The target is a GNAT family acetyltransferase from Brevibacillus centrosporus.

Target sequence: MIDSRAQGRGYAKEFLDCLTAWYRENGYHSLHLAVLEKNQAVIPFYEAYGFTTYEERVSEKLGRVFCMAYPLDPSTQV

Starting minibinder: SEKEEGEIEIADLVPFVLDVVDIIKKALKKNKDFSDPESYKKLFKKVKKEAKKKRKEHGLDNKGLGDEIVDLMIKNLLKLIIAEKKKEEEENQ

Backbone model:
């Protein structure tokens, strides 16, 4: 009974690898996603993958939303 | 509109990934015999149907997550979870 949250992050990384590859092959230059404040604990995961927060928005119904972007063009890597 | 061409926007993926993992684990408890191709295909079809329902619930089916991506993800997750499940059973015995 020593399973950890590392399994969940591995699954999510697998998803992102396939997803970003698919979008890149289909001509997209950037992938954007919104993270609700209640889920902000996931932001370090997206940052480690290569996402950057570029905007924060406040919605009366949803609260704070963190807008993140991932570059799909290989020439835009850091 | 005001969006840049070449941009794609989706919702947070993690809740969807966790739901798909749960679907797979539940399906594997019911179908432990998937060594033959027909049983595997039946398992995959069931998981895909449930995963697509969750994709819609998370708002990812609009313009974000196509069927081909979901198929690939389910195949990869099935392989990973089956391997992990076998190790866990070994440790719990």
């Amino acid at each position: 009974m020593i399973d950890s949250r590392a399994q969940g992050r591995g699954y999510a990384k697998e998803f992102l690898d396939c997803l970003t590859a698919w979008y890149r092959e289909n001509g997209y230059h950037s992938l954007h996603l919104a993270v609700l404040e209640k889920n902000q604990a996931v932001i370090p995961f997206y940052e480690a993958y290569g996402f950057t927060t570029y905007e924060e928005r406040v919605s009366e119904k949803l609260g704070r939303v963190f807008c993140m972007a991932y570059p799909l063009d290989p020439s835009t890597q850091v | 509109s005001e969006k840049e061409e070449g941009e794609i926007e989706i919702a947070d993926l993690v809740p969807f990934v966790l739901d798909v993992v749960d679907i797979i684990k539940k399906a594997l408890k019911k179908n432990k015999d998937f060594s033959d191709p027909e049983s595997y295909k039946k398992l995959f079809k069931k998981v895909k149907k449930e995963a697509k329902k969750k994709r819609k619930e998370h708002g990812l089916d609009n313009k974000g997550l196509g069927d081909e991506i979901v198929d690939l993800m389910i195949k990869n997750l099935l392989k990973l979870i089956i391997a992990e499940k076998k190790k866990e059973e070994e440790e719990n015995q």

Every structure and outcome here is a computed prediction, with no affinity measurement behind it.

The first step, K29R in the binder's first helix, leaves the prediction essentially unchanged. Neither lysine nor arginine makes lasting contact with the target from here, and the positive charge is preserved. The starting design remains the template, the best design so far, on which each step is made.

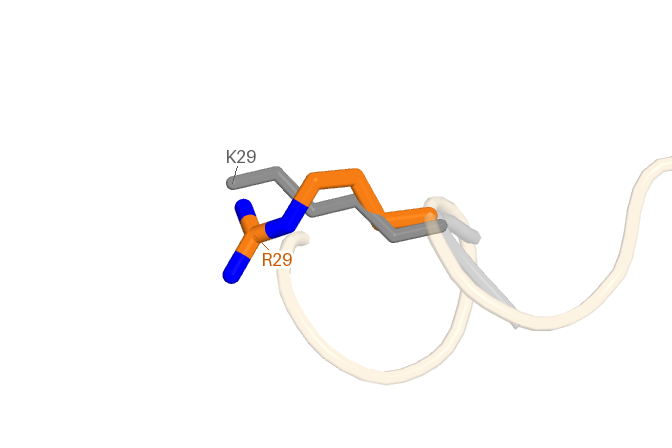
K29R, with no target residue near enough to draw; close-ups show old side chains in gray, new ones in orange and target residues in blue. These views use one predicted model apiece and draw its polar contacts as dashes; the discussion ignores those that don't recur across predictions.

With I69V and M73E, both in helix 3, the binder is predicted to bind much more tightly. Val69, one carbon smaller than isoleucine, still rests on the target's Leu19 and Trp22. Glu73 keeps methionine's contacts with the target's Phe15 and Cys18, leaves Glu14, and adds a hydrogen bond to the Leu19 backbone. That polar anchor may help, although the two changes cannot be credited separately. Both enter the template.

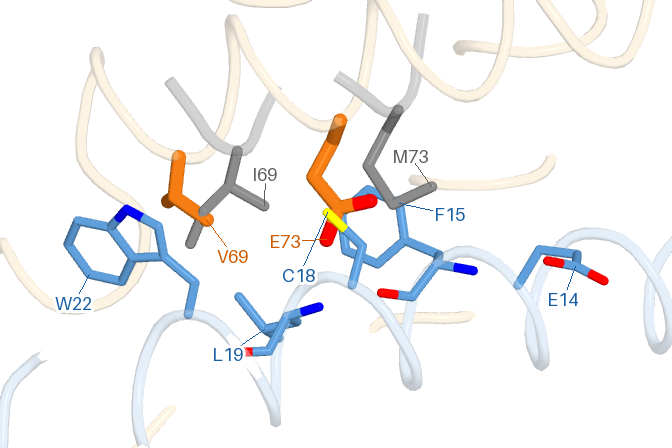
I69V and M73E beside the target's Glu14, Phe15, Cys18, Leu19 and Trp22.

The next step combines V17A in helix 1 with the reversion E73M, and scores far below the template. Valine reaches the target's Tyr11 and Phe15, but alanine reaches only Phe15. Met73 also touches only Phe15, giving up Cys18 and the bond to Leu19. Either loss could be responsible.

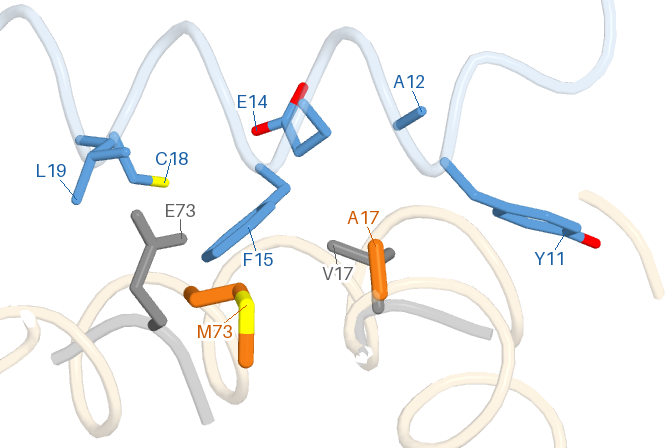
V17A and E73M with the target's Tyr11, Ala12, Phe15, Cys18 and Leu19.

V69Y, in helix 3, is computed to be strongly unfavorable. Tyrosine retains valine's contacts with the target's Leu19 and Trp22, adds Phe15, and hydrogen-bonds to the backbone of Phe15 and Leu19. Its neighbors suffer, however: the binder's Glu68 loses the target's Trp22, while Leu72 and Glu73 lose Cys18. The ring probably props the helix away from a surface that a compact side chain lets it approach.

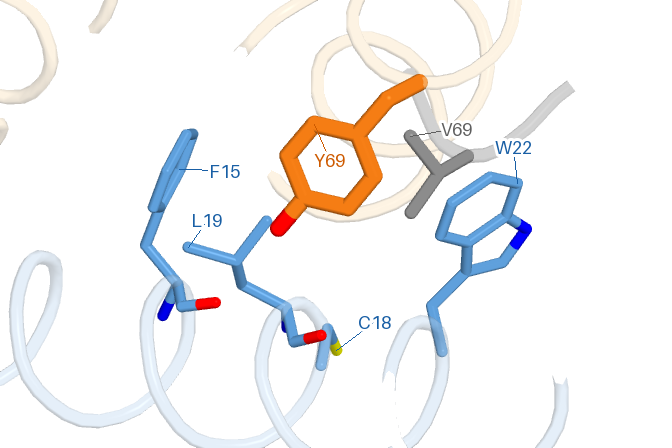
V69Y among the target's Phe15, Cys18, Leu19 and Trp22.

E5N in the N-terminal loop and V14M in helix 1 together score above the template. Asn5 grazes the target's Gly27, Tyr28 and His29, where glutamate had no lasting contact. Met14 keeps valine's packing against the target's Val42 and Phe45, reaches Ala12, and trades packing on Tyr46 for a backbone hydrogen bond to it. A longer, flexible side chain plausibly suits this hydrophobic patch, though its share of the gain is unknown. Both changes are carried forward.

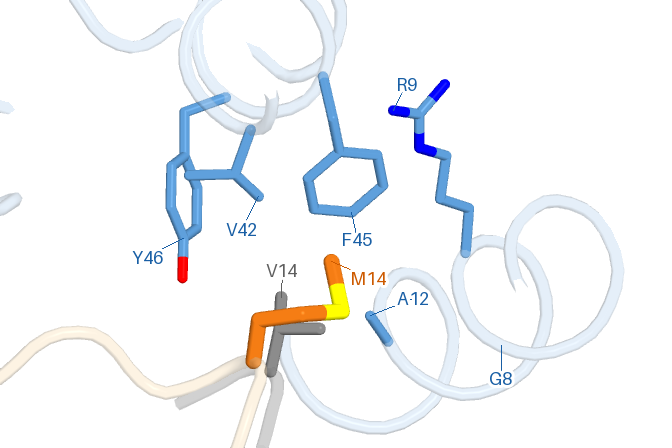
V14M near the target's Ala12, Val42, Phe45 and Tyr46.

When L65H, in the loop before helix 3, is paired with E73M, the binder is predicted to bind far more weakly. Leu65 lies against the target's Phe15 and Leu19, whereas the more polar histidine meets Leu19, Trp22 and Tyr23. Met73 again lacks the Cys18 contact and the Leu19 bond, so the cost cannot be assigned to histidine alone.

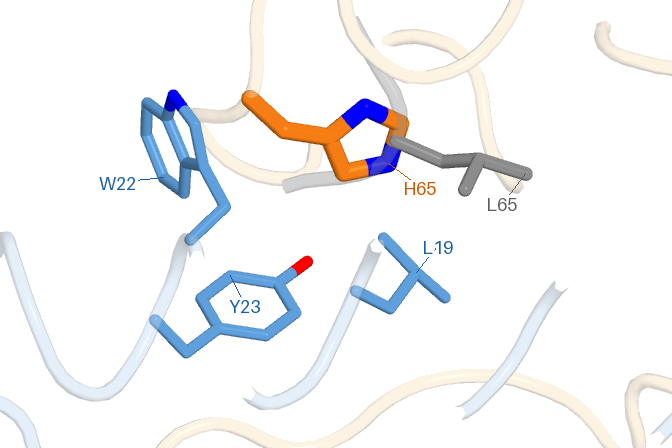
L65H with the target's Leu19, Trp22 and Tyr23, the old binder laid onto the new pose.

I8V in the binder's strand, with D12F in the loop that follows, scores below the template. Val8 preserves isoleucine's packing on the target's Tyr23, Tyr28 and Leu31 and its backbone bonds to Ser30 and His32. Phe12 reaches the target's Leu36 but forfeits aspartate's backbone pairing with Ala34 and its hydrogen bond to Tyr46. These polar losses are the likelier cause, though neither change is tried alone.

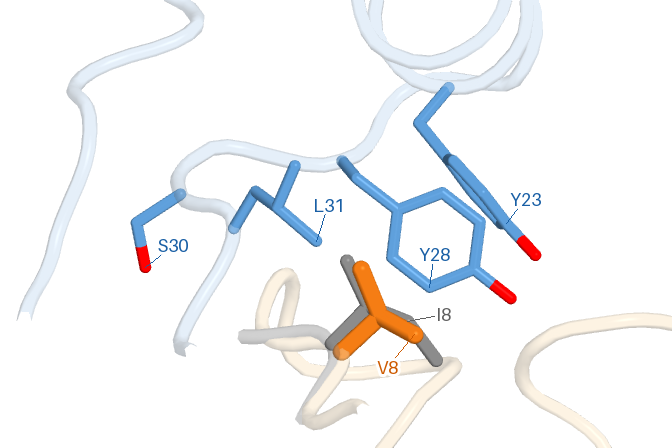
I8V against the target's Tyr23, Tyr28, Ser30 and Leu31.

The strand change E9D is computed to be unfavorable. Glu9 lies against the target's His32, while aspartate holds no lasting contact, and the binder's Leu13 also loses the target's Leu19. Since the charge is the same, the missing methylene probably matters through reach, or through aspartate's poorer fit to strand geometry.

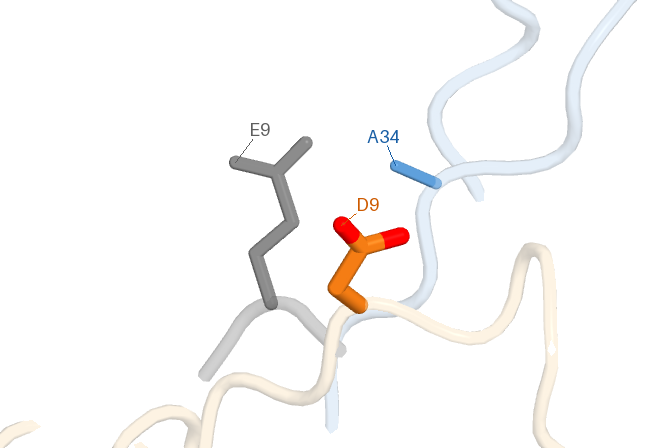
E9D near the target's Ala34, the old binder laid onto the new pose.

With A11G, in the loop after the strand, the design is predicted to bind more tightly. Alanine only brushes the target's Leu33 and Ala34, but glycine forms a backbone hydrogen bond with Ala34, presumably because its flexibility lets the strand pairing run further. The binder's Ile10 gains the target's Leu19, Asp12 bonds to Asn39, and Met14 packs against Tyr46. In exchange, the binder's Asp12 and Leu13 give up their bonds to Tyr46, and Leu13 leaves Leu19. Gly11 joins the template.

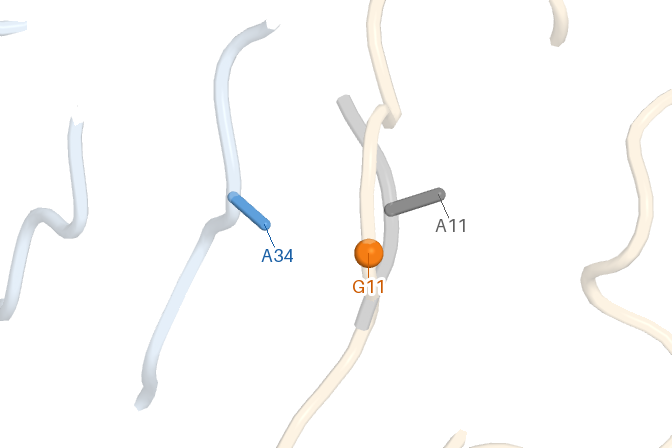
A11G beside the target's Ala34.

A step joining L65H with N76T in helix 3 scores far below the template. His65 replaces leucine's packing on the target's Phe15 with a hydrogen bond to Tyr23, and Thr76 settles on the target's Cys18, which asparagine only skims. Farther away, the binder's Gly11 loses its bond to the target's Ala34, Ile10 leaves Leu19, and Met14 leaves Tyr46. New polar contacts elsewhere apparently do not compensate.

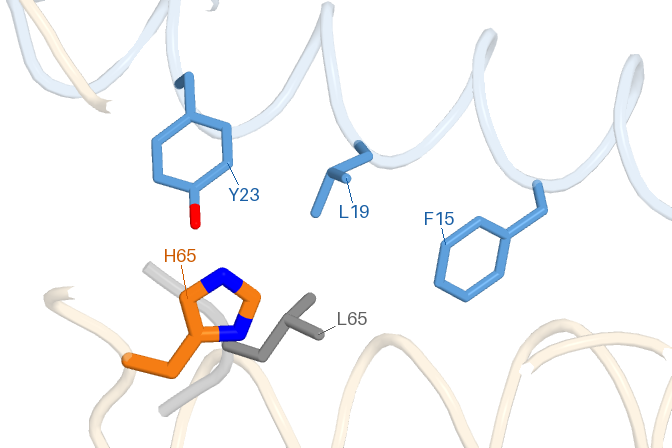
L65H with the target's Phe15, Leu19 and Tyr23.

E73M and E84D, both in helix 3, are computed to be unfavorable together. Asp84 keeps glutamate's packing and hydrogen bond with the target's Tyr11 and adds a bond to Gln7. Met73 touches the target's Phe15 and Leu19 but lacks the Cys18 contact and the bond to the Leu19 backbone. The losses point toward position 73 without isolating it.

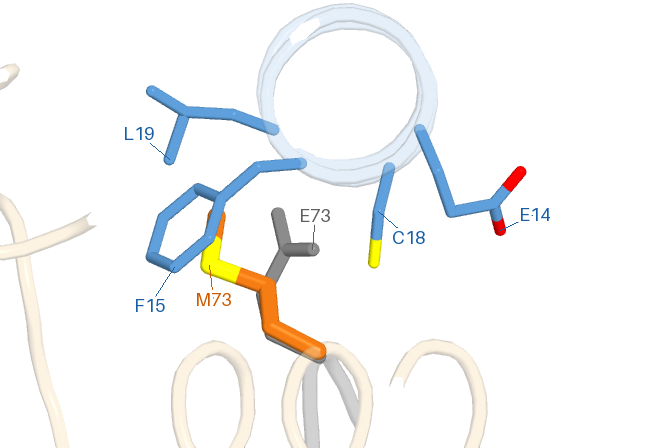
E73M facing the target's Glu14, Phe15, Cys18 and Leu19.

K3H near the N-terminus and I81M in helix 3 score about level with the template, which stays as it is. His3 finds the target's Tyr28, where lysine had no regular partner, and Met81 rests on the target's Tyr11 just as isoleucine does. The binder's Leu65 slips off the target's Phe15, with no evident net cost.

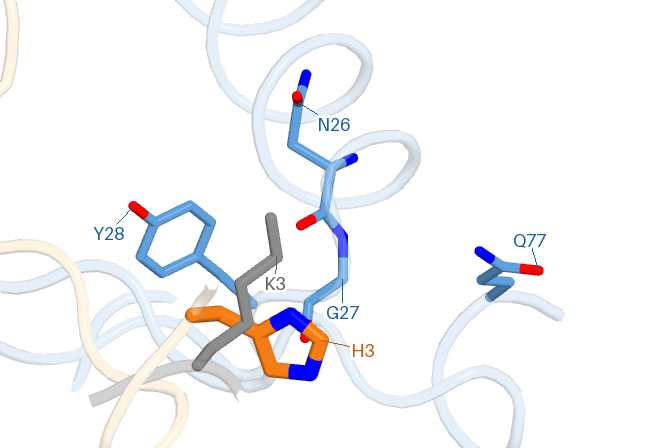
K3H near the target's Asn26, Gly27 and Tyr28.

N76T, now alone in helix 3, is predicted to bind much more weakly. Threonine again turns a glancing contact with the target's Cys18 into packing, which does not explain the result. At a distance, the binder's Ile10, Gly11 and Asp12 lose the target's Leu19, Ala34 and Asn39, respectively. A side chain branched at its first carbon may sit poorly in this helix and disturb the fit. This change could by itself account for the earlier drop with L65H.

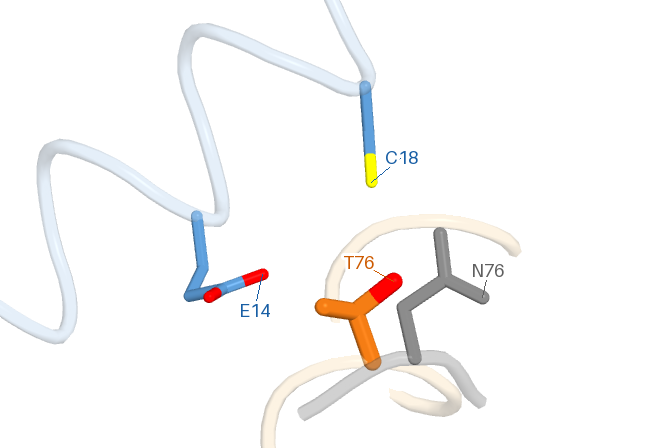
N76T beside the target's Glu14 and Cys18.

Combining E73M with N76T scores far below the template. Thr76 now lies on the target's Glu14 instead of Cys18, Met73 keeps only Phe15, and the binder's Phe16 loses that same target ring. Because threonine alone is so costly, this step says little about methionine.

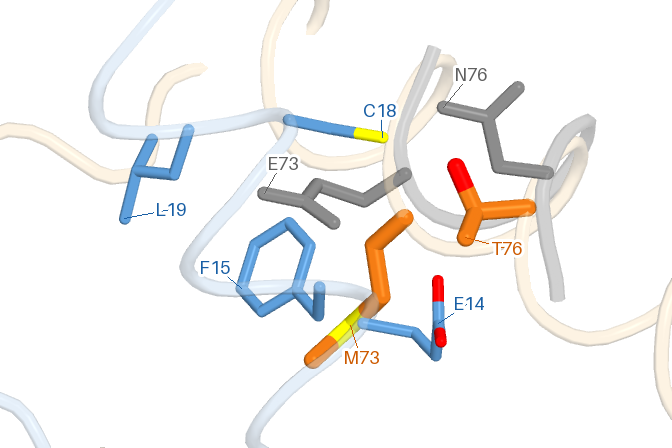
E73M and N76T with the target's Glu14, Phe15, Cys18 and Leu19.

G6T, just before the strand, and I8Y, within it, are computed to be unfavorable. Thr6 touches the target's Tyr28 but lacks glycine's backbone bonds to His29 and Ser30. Tyr8 merely brushes the target's His32, abandoning isoleucine's packing on Tyr23, Tyr28 and Leu31 and its backbone pairing. Added bulk at one or both positions seems to peel the strand away.

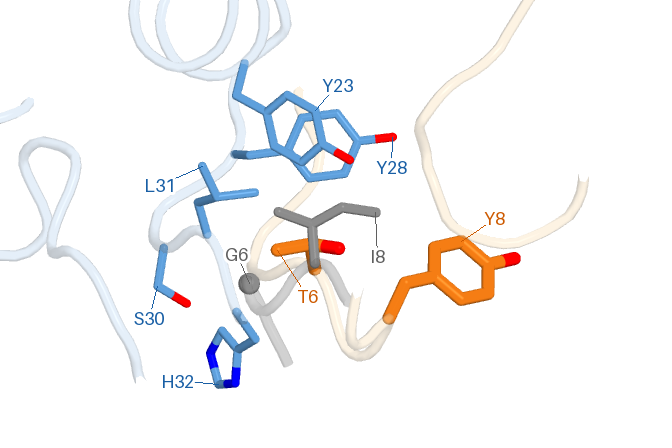
G6T and I8Y with the target's Tyr23, Tyr28, Ser30, Leu31 and His32, the old binder laid onto the new pose.

E4G, in the N-terminal loop, scores below the template. Glutamate has no lasting target contact and glycine only grazes the target's Tyr28, so local contacts offer no explanation. The binder's Glu9 gains a salt bridge to the target's Arg57, while Gly11 loses its bond to Ala34, perhaps because a looser terminus unsettles the strand.

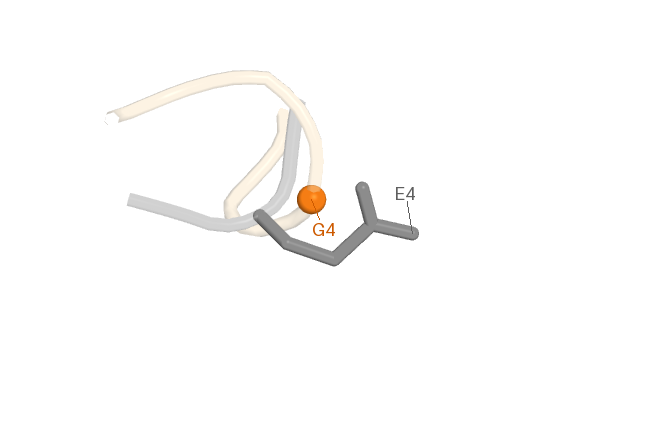
E4G, with no target residue near enough to draw.

With I10A, just past the strand, the binder is predicted to bind far more weakly. Isoleucine nestles among the target's Leu19, Leu31 and Leu33 and pairs its backbone with His32; alanine only skims Ala34 and Leu62. The pose shifts, and the binder's Gly6, Glu7 and Ile8 lose contacts as well. Ile10 appears to be a hydrophobic anchor that holds the strand in place.

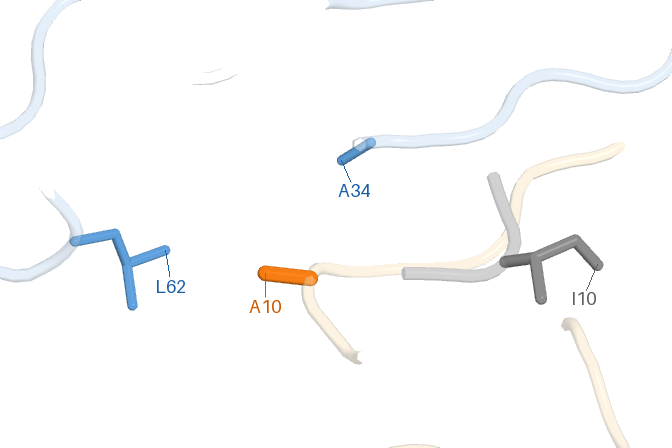
I10A near the target's Ala34 and Leu62, the old binder laid onto the new pose.

The best design overall carries E5N, A11G, V14M, I69V and M73E. It scores far above the starting design, and its interface is predicted with confidence.

Final sequence: SEKENGEIEIGDLMPFVLDVVDIIKKALKKNKDFSDPESYKKLFKKVKKEAKKKRKEHGLDNKGLGDEVVDLEIKNLLKLIIAEKKKEEEENQ

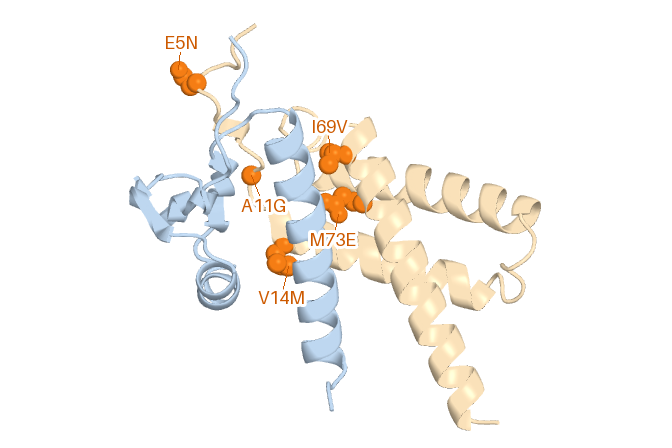
The final complex, with the target pale blue, the binder pale orange, and side chains that differ from the start as orange spheres.

The predictions favor a binder that pairs its backbone with the target from His29 to Ala34. Along this stretch they favor glycine at binder positions 6 and 11, branched hydrophobic side chains at 8 and 10, glutamate over aspartate at 9, and an aspartate at 12 that can bond to the target's Asn39.

The binder's helices cover the neighboring hydrophobic surface. In the favored arrangement, Met14 lies on the target's Val42, Phe45 and Tyr46; Leu13, Phe16, Val17 and Leu65 surround the target's Phe15; and Val21, Leu77, Leu80, Ile81 and Glu84 gather around its Tyr11. Helix 3 does best with a compact residue at 69, against the target's Trp22, and with glutamate at 73, although that preference is seen only alongside other changes.

The clearest things to avoid are tyrosine at binder position 69, alanine at 10 and threonine at 76, each strongly disfavored alone, followed by aspartate at 9 and glycine at 4. A new contact is not enough in itself: the predictions tend to favor changes that also keep the strand paired and the helices seated.